The target is a lipocalin family protein from Leucobacter allii, and the sequence used may be a single domain of it.

Target sequence: MGEETGVRSVEAFELDCYLGLWYELGRLPLRFEDDGAVDVTAEYRLREDGAVEVDNRCIDAAGEPTQALGRAEPDPEHPGRLRVSFLPAGLRWIPFTHADYWVLALADGYGAALVGTPDRRHLWLLSREPRLDPATAGRLLAVATAQGYALERWIETPQSGGRVDDARLEEA

Starting binder sequence: MSPAERRRYERALEEVEDKIREYQRNNPDASGEELRRVLKEHFEYLLSQYPTPNLRQFFELNFG

Predicted complex (target, then binder):
Amino acid sequence: MGEETGVRSVEAFELDCYLGLWYELGRLPLRFEDDGAVDVTAEYRLREDGAVEVDNRCIDAAGEPTQALGRAEPDPEHPGRLRVSFLPAGLRWIPFTHADYWVLALADGYGAALVGTPDRRHLWLLSREPRLDPATAGRLLAVATAQGYALERWIETPQSGGRVDDARLEEA
Amino acid sequence: MSPAERRRYERALEEVEDKIREYQRNNPDASGEELRRVLKEHFEYLLSQYPTPNLRQFFELNFG
Repeated sequence: MGEETGVRSVEAFELDCYLGLWYELGRLPLRFEDDGAVDVTAEYRLREDGAVEVDNRCIDAAGEPTQALGRAEPDPEHPGRLRVSFLPAGLRWIPFTHADYWVLALADGYGAALVGTPDRRHLWLLSREPRLDPATAGRLLAVATAQGYALERWIETPQSGGRVDDARLEEA
Repeated sequence: MSPAERRRYERALEEVEDKIREYQRNNPDASGEELRRVLKEHFEYLLSQYPTPNLRQFFELNFG
């Protein structure tokens, strides 16, 4: 299925180098609306069974901190492709309940990443820091354009420099 | 989401799991596609009660 889309993921990918905290610097909006989320982050940690724990956080449009926890499993045949689920562990056995997560491009040293879905409906620009050099961002987004993603609805995600940490979630 | 609302949301997730397990017990021949459909309906309701950006993204990526 992924092979027939024309979208290409990176051919070289080291999961250990990809772990840790990522700031979302931009996104394509959901379908016809954007939720107005700011200070969006994702944190990835390796589990003992080889899967990746996904910890996505943001501030919603009402100013409230939110979190979603998920699990990603690497595709052993395609470096840079993972399948992600945010279902509770007791429901993950239900088939057809995961999403594709394809790393399309990486900056040197895994400092930034471009991630998309094979249907070209979703795309994210991620960075290790809440800001990214415009030339680097431009080179990564050019990969999306070259692979047929439409960017006229691209949203630059506001980043205050703060993030939603455990203390903030507990106070909410 | 307030702490009280977050606790309610977490309980609602546990209830979804219980409902799916009960559905499967009452419908032992249910296909994986049928179970996915039932799950989607429960998550549509959950999303209507707790419309957070993270949950909307999850729903669209997995069910939309």

Every structure, and every statement about binding that follows, is computed and has not been measured.

The first variant carries three changes to the starting binder: E17Q in helix 1, with R56Y and E60D in helix 3. It is predicted to bind worse, and the starting binder remains the running best. Q17 keeps the contacts E17 makes with the target's G90 and L91. R56 forms a salt bridge with the target's D35, whereas Y56 lies against F32 instead. D60 retains E60's contacts with L30, R31 and H122 and its hydrogen bond to the backbone of R31, but not its salt bridge with R121. Losing two salt bridges is a likely cost, though the three changes cannot be separated.

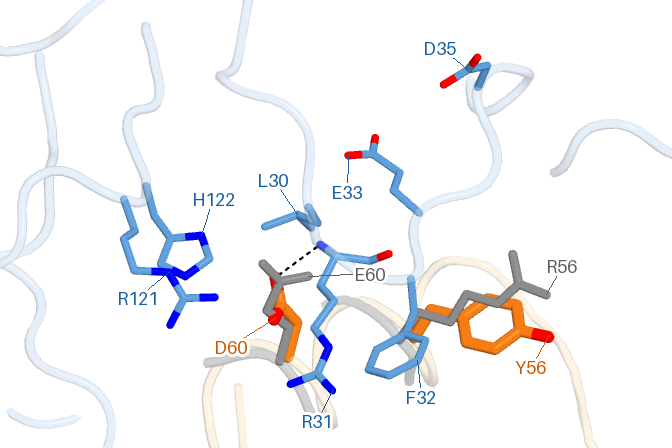
Close-up of E60D and R56Y, with the old side chains in gray, the new ones in orange and the target's L30, R31, F32, E33, D35, R121 and H122 in blue. In every panel, a dashed line is a polar contact in that particular model; some don't hold up in repeat predictions, and the text doesn't count them.

The next variant combines P3V, near the start of helix 1, with N54Q in helix 3. The pair is predicted to be harmless, with no gain to carry forward. P3 touches the target's A172, a contact V3 does not reliably keep. N54 hydrogen-bonds to T66 and rests on A68; the longer Q54 keeps only the A68 contact. Neither loss appears to matter much, perhaps because both sites contribute little in this pose.

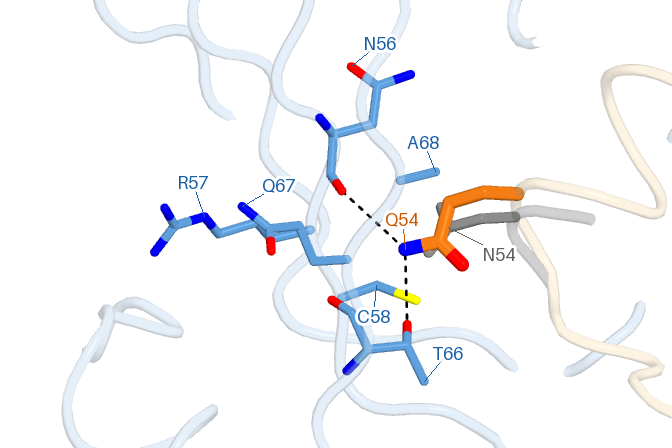
Close-up of N54Q, with the target's N56, R57, C58, T66, Q67 and A68.

I20A in helix 1 and N54L in helix 3 come together next, and the variant is predicted to bind worse. It is not kept. I20 sits against the target's L91, while A20 makes only slight contact with L91 and I94. L54 gives up the hydrogen bond to T66 yet reaches more of the surface: N56, R57, C58, T66, Q67 and A68. The smaller alanine may cost hydrophobic contact, but the pairing leaves the share of each change unknown.

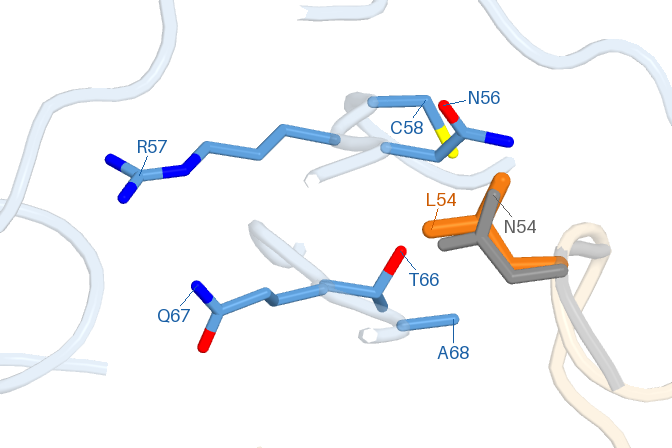
Close-up of N54L, with the target's N56, R57, C58, T66, Q67 and A68.

Another variant of the starting binder joins E17P and R21Q in helix 1 to R56Y in helix 3. It is predicted to be harmful, so none of the three is retained. In the running best, E17 meets the target's G90 and L91, R21 hydrogen-bonds to the backbone of G90 and lies on W93, and R56 pairs with D35. The variant has no reliable modelled placement, so its new contacts cannot be read. Proline fits poorly inside a helix, which may contribute.

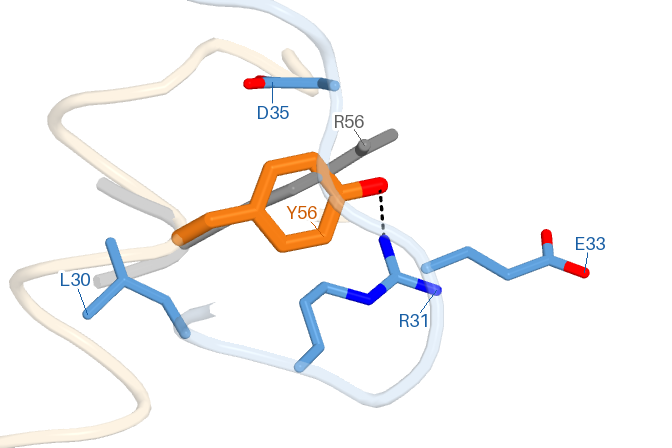
Close-up of R56Y, with the target's L30, R31, E33 and D35.

E17Y in helix 1 and N54K in helix 3 make up the following variant. It is predicted to bind far worse, and the running best is unchanged. The positions start from E17's contact with the target's G90 and L91, and from N54's hydrogen bond to T66 and contact with A68. Again the model does not settle on a trustworthy pose, so no contact explains the result. Both new side chains are larger, and the lysine adds a charge; either could be at fault.

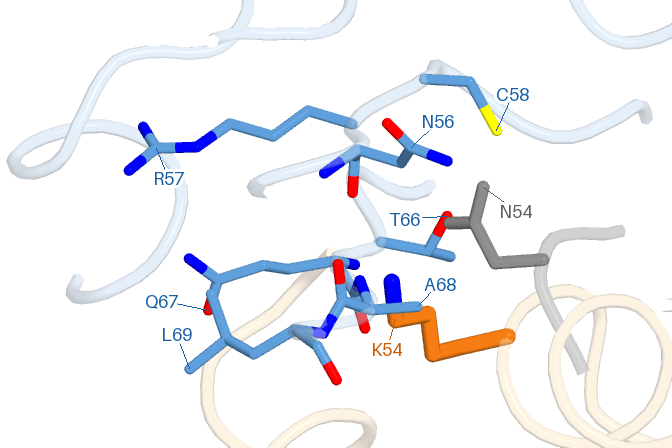
Close-up of N54K, with the variant laid onto the earlier design's pose and the target's N56, R57, C58, T66, Q67, A68 and L69 shown.

G32D, close to the start of helix 2, is tested alone. This change is predicted to be very helpful, a large improvement, and D32 is carried forward in a new running best. G32 only grazes the target's I94 and P95; D32 rests against F96. The whole pose also shifts: E17 gains a hydrogen bond and contact with W93, and L35 reaches P95, while L13 leaves P88, E17 leaves G90 and Q24 leaves W93. Aspartate supplies a side chain that glycine lacks, but the shift probably accounts for part of the gain.

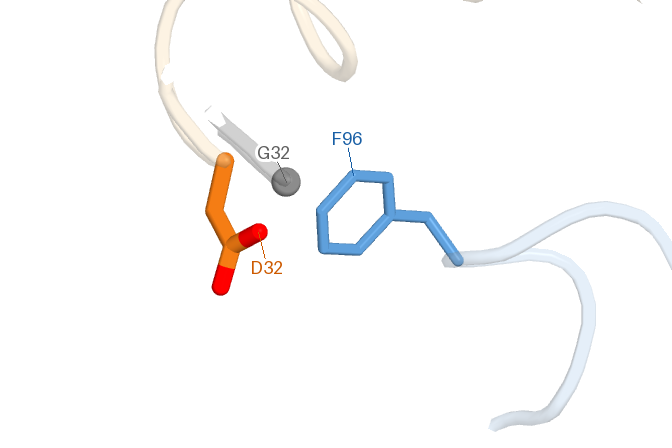
Close-up of G32D, with the old binder laid onto the new pose and the target's F96 shown.

Three changes are now added to that design: E17G and Q24M in helix 1, and F58L in helix 3. The variant is predicted to bind better, and all three are carried forward. G17 loses E17's hydrogen bond to the target's W93 and leaves only light contact with L91, W93 and I94. Q24 has slight contact with W93 and P95, whereas M24 sits firmly on P95. L58 keeps F58's contacts with L87 and T97. Elsewhere I20 gains W93, F43 gains I94 and N62 gains F96, while L35 loses P95 and E60 its hydrogen bond to H122. Apolar methionine plausibly suits P95 better than glutamine, but the credit remains shared.

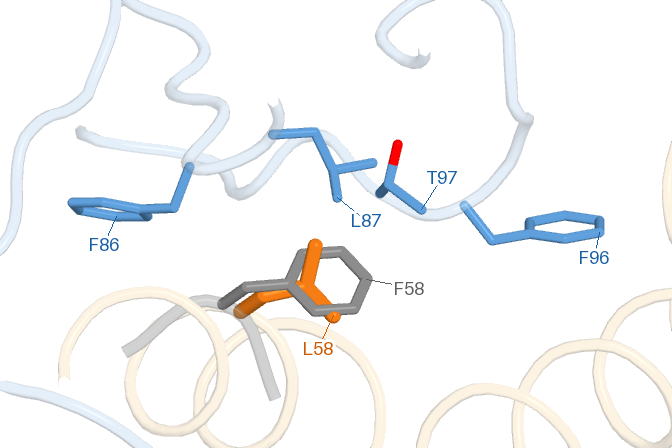
Close-up of F58L, with the target's F86, L87, F96 and T97.

L13E in helix 1 is next combined with L61K and F63E in helix 3. The variant is predicted to be severely harmful and is dropped. L13 touches the target's L91; L61 is surrounded by F86, A99, H122 and W124; F63 lies against F96 and T97. No dependable pose shows where the replacements go. Placing charges at three largely hydrophobic contacts is a likely cause, without showing which one matters most.

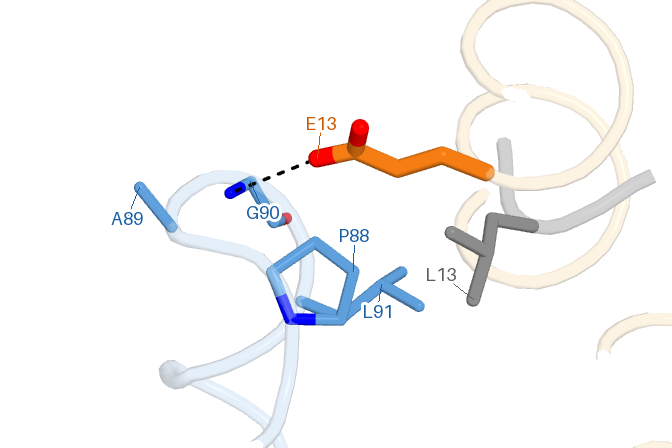
Close-up of L13E, with the target's P88, A89, G90 and L91.

L13I is a single, subtle change in helix 1. It is predicted to be harmful, and L13 stays. I13 keeps the target's L91 and adds L87, so the local contact does not shrink. Around it, E14 gains L91 and N54 gains F86, but I20 loses I94, M24 loses P95 and F43 loses L87, and K40 comes close to the like-charged R31. The altered side-chain shape may disturb these neighbors more than position 13 itself.

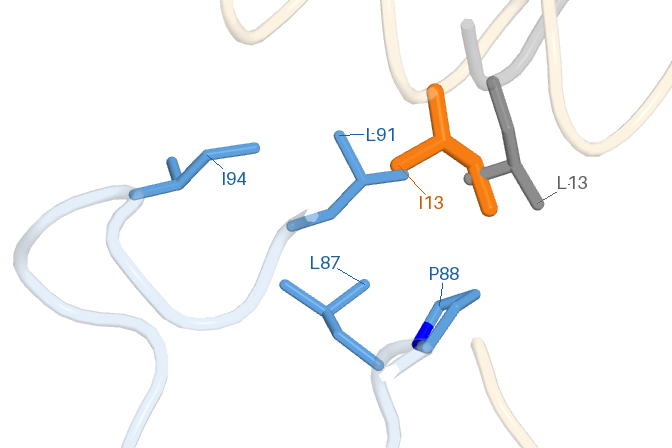
Close-up of L13I, with the target's L87, P88, L91 and I94.

F63R, near the end of helix 3, is also tested alone. It is predicted to bind far worse, leaving F63 in the running best. F63 lies on the target's F96 and T97. R63 loses both and sits near R31, a residue of the same charge, although its backbone hydrogen-bonds to R121. N62 gains a hydrogen bond to the backbone of T97 but loses F96. Exchanging an aromatic contact for charge repulsion is a reasonable explanation.

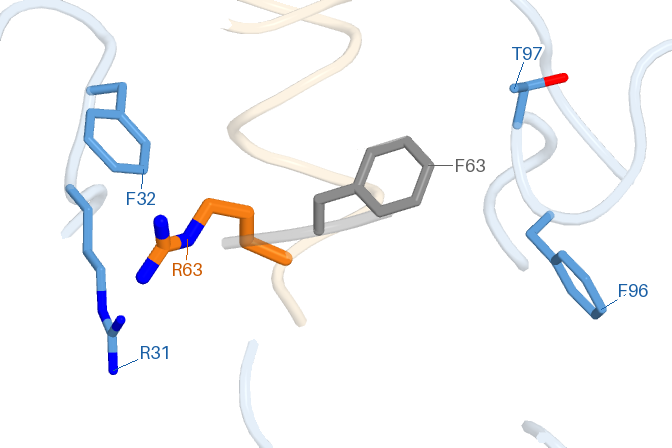
Close-up of F63R, with the target's R31, F32, F96 and T97.

L58A shortens a side chain in the middle of helix 3. This single change is predicted to be strongly harmful and is not adopted. L58 touches the target's L87 and T97, while A58 meets F86 and L87. N62 gains a hydrogen bond to the backbone of T97, but L35 loses F96, L39 loses P95 and F43 loses I94. Alanine probably fills too little of this hydrophobic site to hold its surroundings in place.

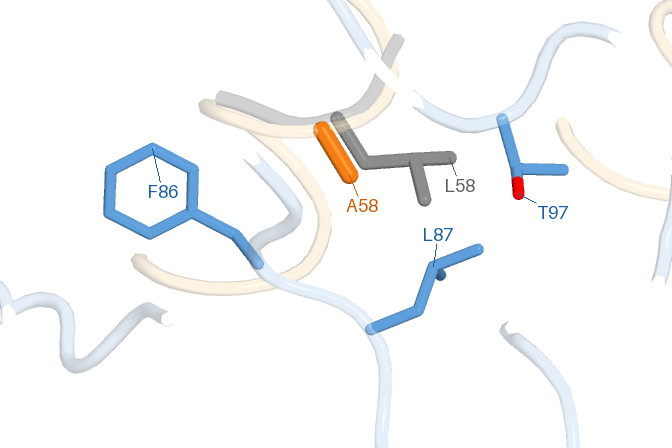
Close-up of L58A, with the target's F86, L87 and T97.

The next variant joins R21W and M24L in helix 1 to L58K in helix 3. It is predicted to bind far worse, and nothing is carried forward. R21 starts on the target's W93, M24 on P95, and L58 on L87 and T97. The variant's pose is too uncertain to give new contacts. A charged lysine is a poor match for the apolar L87, but the other two changes may also contribute.

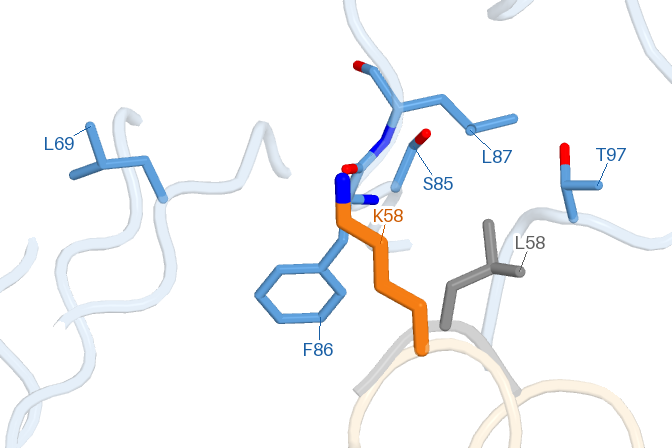
Close-up of L58K, with the variant laid onto the earlier design's pose and the target's L69, S85, F86, L87 and T97 shown.

N62Q, in helix 3, lengthens an amide side chain. Made alone, it is predicted to be harmful, so N62 remains. N62 touches the target's F96 and T97 and hydrogen-bonds to the backbone of H98 and A99. Q62 keeps both contacts and bonds to the backbone of F96 and H98 instead. The neighboring F63, however, loses F96 and T97. The extra length may be displacing that aromatic ring.

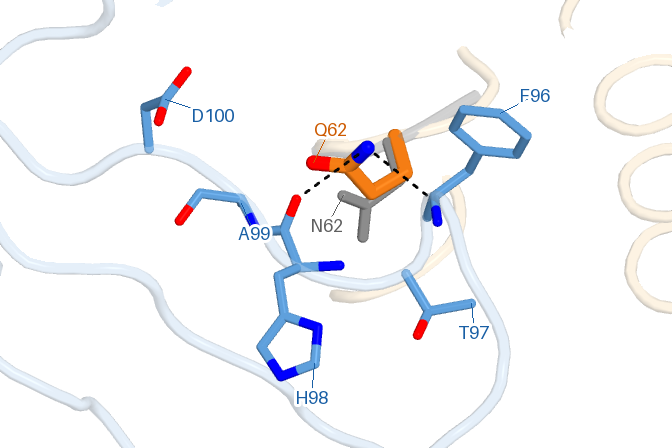
Close-up of N62Q, with the target's F96, T97, H98, A99 and D100.

R36Y in helix 2 is paired with N62L in helix 3. The pair is predicted to be badly harmful, and the running best keeps R36 and N62. Y36 still meets the target's F96, as R36 does. L62 touches T97, H98 and A99 but makes none of N62's hydrogen bonds to the backbone of H98 and A99. F43 also loses I94, L58 loses T97 and F63 loses F96. Leucine's inability to hydrogen-bond through its side chain is a likely part of the cost.

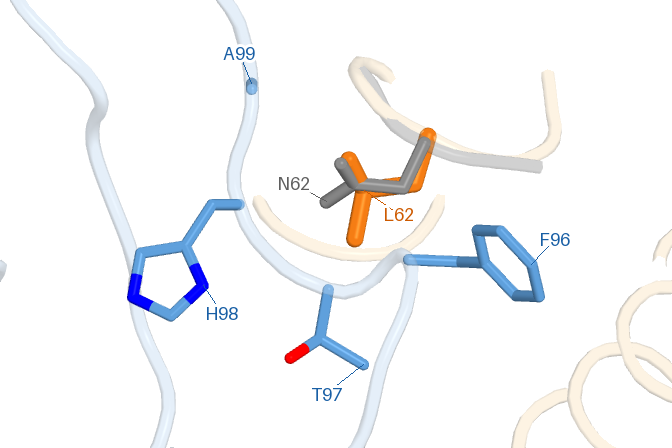
Close-up of N62L, with the target's F96, T97, H98 and A99.

R21P in helix 1 and R56K in helix 3 form the following variant. It is predicted to bind worse, and neither change is retained. P21 still touches the target's W93. K56 lies more fully on F32, which R56 only brushes. I20 exchanges W93 and I94 for P95, M24 loses P95, and the backbone of E60 gains a hydrogen bond to H122. Proline within helix 1 is a plausible source of the disturbance, though the pair does not prove it.

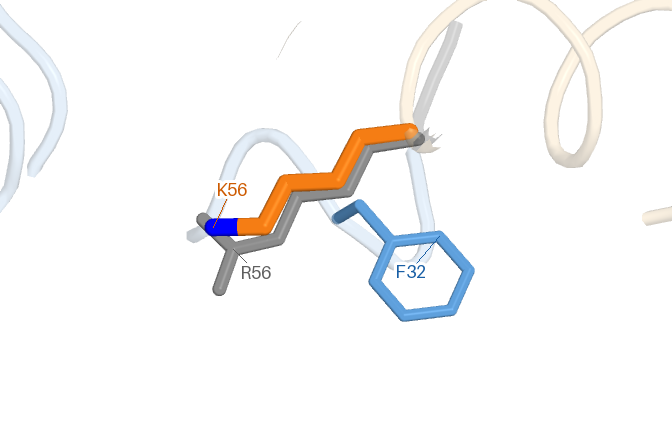
Close-up of R56K, with the target's F32.

Three shorter side chains come next: L13V in helix 1, F43L in helix 2 and Q57N in helix 3. Together they are predicted to be very harmful, and all are rejected. V13 keeps the target's L91 and adds P88, and N57 keeps Q57's contact with F86. F43, by contrast, lies on L87, I94 and T97, whereas L43 has only faint contact with L87 and L91. V16 gains L91, M24 trades P95 for W93, L58 trades T97 for F86, and L39 loses P95. The smaller, non-aromatic side chain at 43 is a likely contributor.

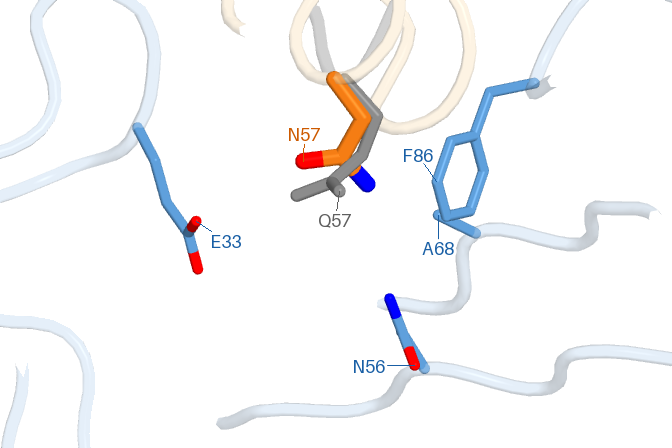
Close-up of Q57N, with the target's E33, N56, A68 and F86.

F59K and L61F both fall in helix 3. This variant is predicted to bind far worse and is not kept. F59 rests on the target's F32, but K59 has no stable contact. F61 retains L61's contacts with F86, A99 and W124, loses H122, and adds V84 and a backbone-to-backbone hydrogen bond with A99. The pose shifts: M24 gains W93, R36 a hydrogen bond to the backbone of F96, and Q57 gains N56, while L39 loses P95 and F43 loses I94 and T97. Losing the aromatic contact at 59 may be costly, but this pair alone cannot settle it.

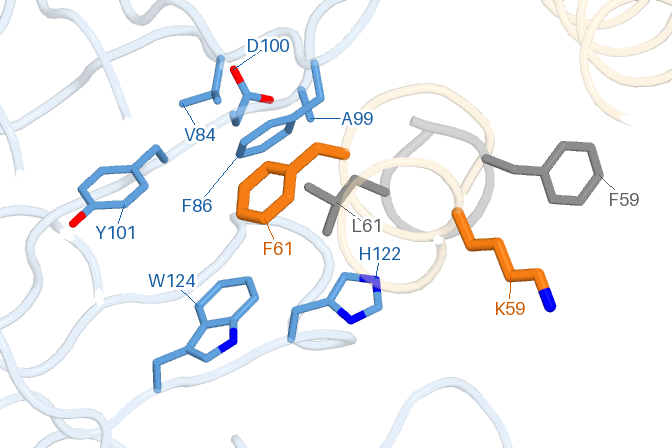
Close-up of L61F and F59K, with the target's V84, F86, A99, D100, Y101, H122 and W124.

L39V in helix 2 is combined with R56K in helix 3. The variant is predicted to be helpful, and both changes enter the running best. V39 keeps L39's contact with the target's I94 but gives up P95, which L35 now reaches. K56 settles on F32 where R56 barely meets it. N62 gains A99 and a hydrogen bond to the backbone of T97 but loses F96; L58 and F63 each lose T97. These mixed exchanges do not clearly explain the gain, and neither change can claim it alone.

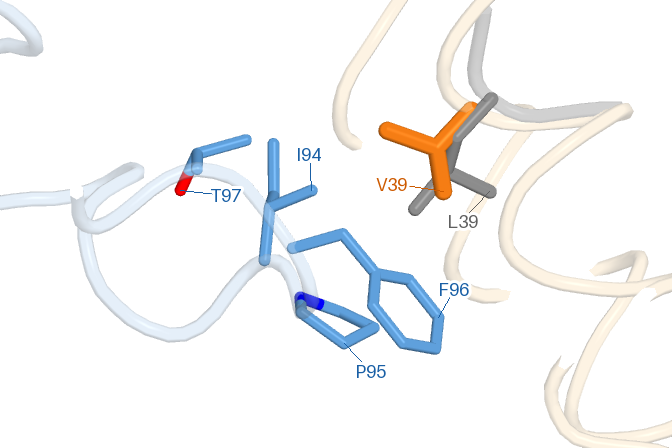
Close-up of L39V, with the target's I94, P95, F96 and T97.

The last variant pairs E60D with L61F in helix 3. It is predicted to be harmless, no better than the running best, so E60 and L61 stay. D60 loses E60's contacts with the target's R31 and H122 but keeps L30 and F32, and hydrogen-bonds to the backbone of R31, F32 and E33. F61 keeps F86, A99 and W124 and loses H122. L58 gains T97, while N62 loses its hydrogen bond to the backbone of T97. Both replacements preserve the original character, acidic at 60 and hydrophobic at 61, which probably explains the tolerance.

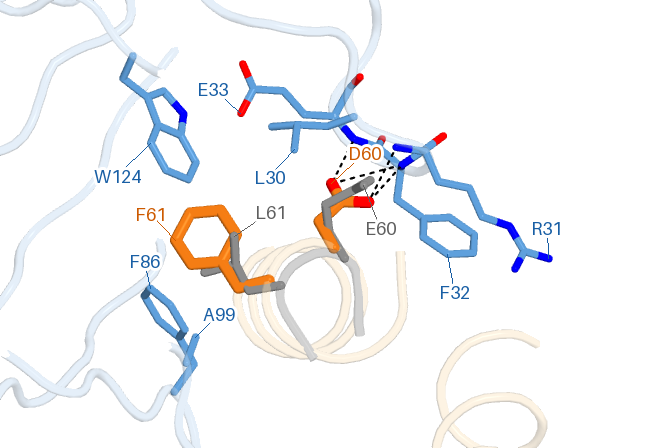
Close-up of E60D and L61F, with the target's L30, R31, F32, E33, F86, A99 and W124.

The overall best is therefore the design with E17G, Q24M, G32D, L39V, R56K and F58L, predicted to bind far better than the starting binder.

Final binder sequence: MSPAERRRYERALEEVGDKIREYMRNNPDASDEELRRVVKEHFEYLLSQYPTPNLKQLFELNFG

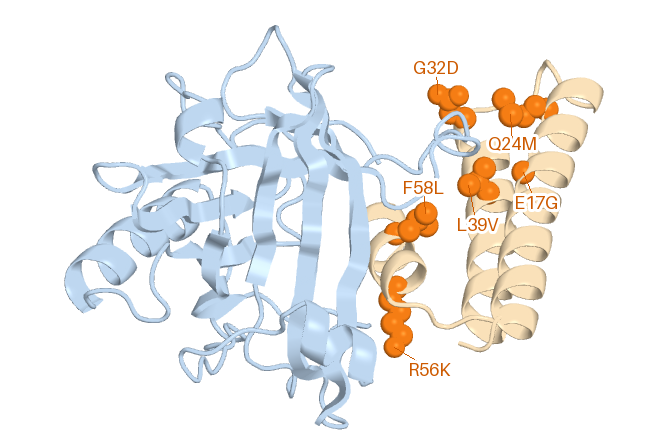
The whole final complex, with the target in pale blue, the binder in pale orange and the side chains that differ from the start as orange spheres.

The predictions favor a binder that covers the target's hydrophobic loops, from L87 through L91 and W93 to F96, with apolar side chains from helices 1 and 2. L13 is best left as leucine, since even isoleucine is predicted to be harmful there. I20, M24, L35, V39 and F43 complete this face. Phenylalanine looks preferable to leucine at 43, though that evidence comes from a combined variant. D32, against F96, has the clearest support of any change, because it was tested alone.

Helix 3 needs a more exact pattern. Position 58 wants a medium-sized or larger hydrophobic side chain: alanine is strongly disfavored, and lysine appears only in a harmful combination. F63 should stay aromatic, away from the positive charge of R31. F59 probably should too, as L61F is tolerated alongside E60D but not alongside F59K. Position 61 accepts leucine or phenylalanine against F86, A99 and W124. N62 needs its short amide to bond with the backbone of T97, H98 and A99; glutamine is disfavored alone, and leucine in company. An acid at 60 suits the backbone of R31 and F32, and a positive charge at 56 looks safer than tyrosine.

What to avoid is charge in the hydrophobic contacts, and probably proline within helix 1, where both variants containing it are predicted to bind worse. Small residues are not always a fault: G17 belongs to a favored combination, although its own contribution remains unknown.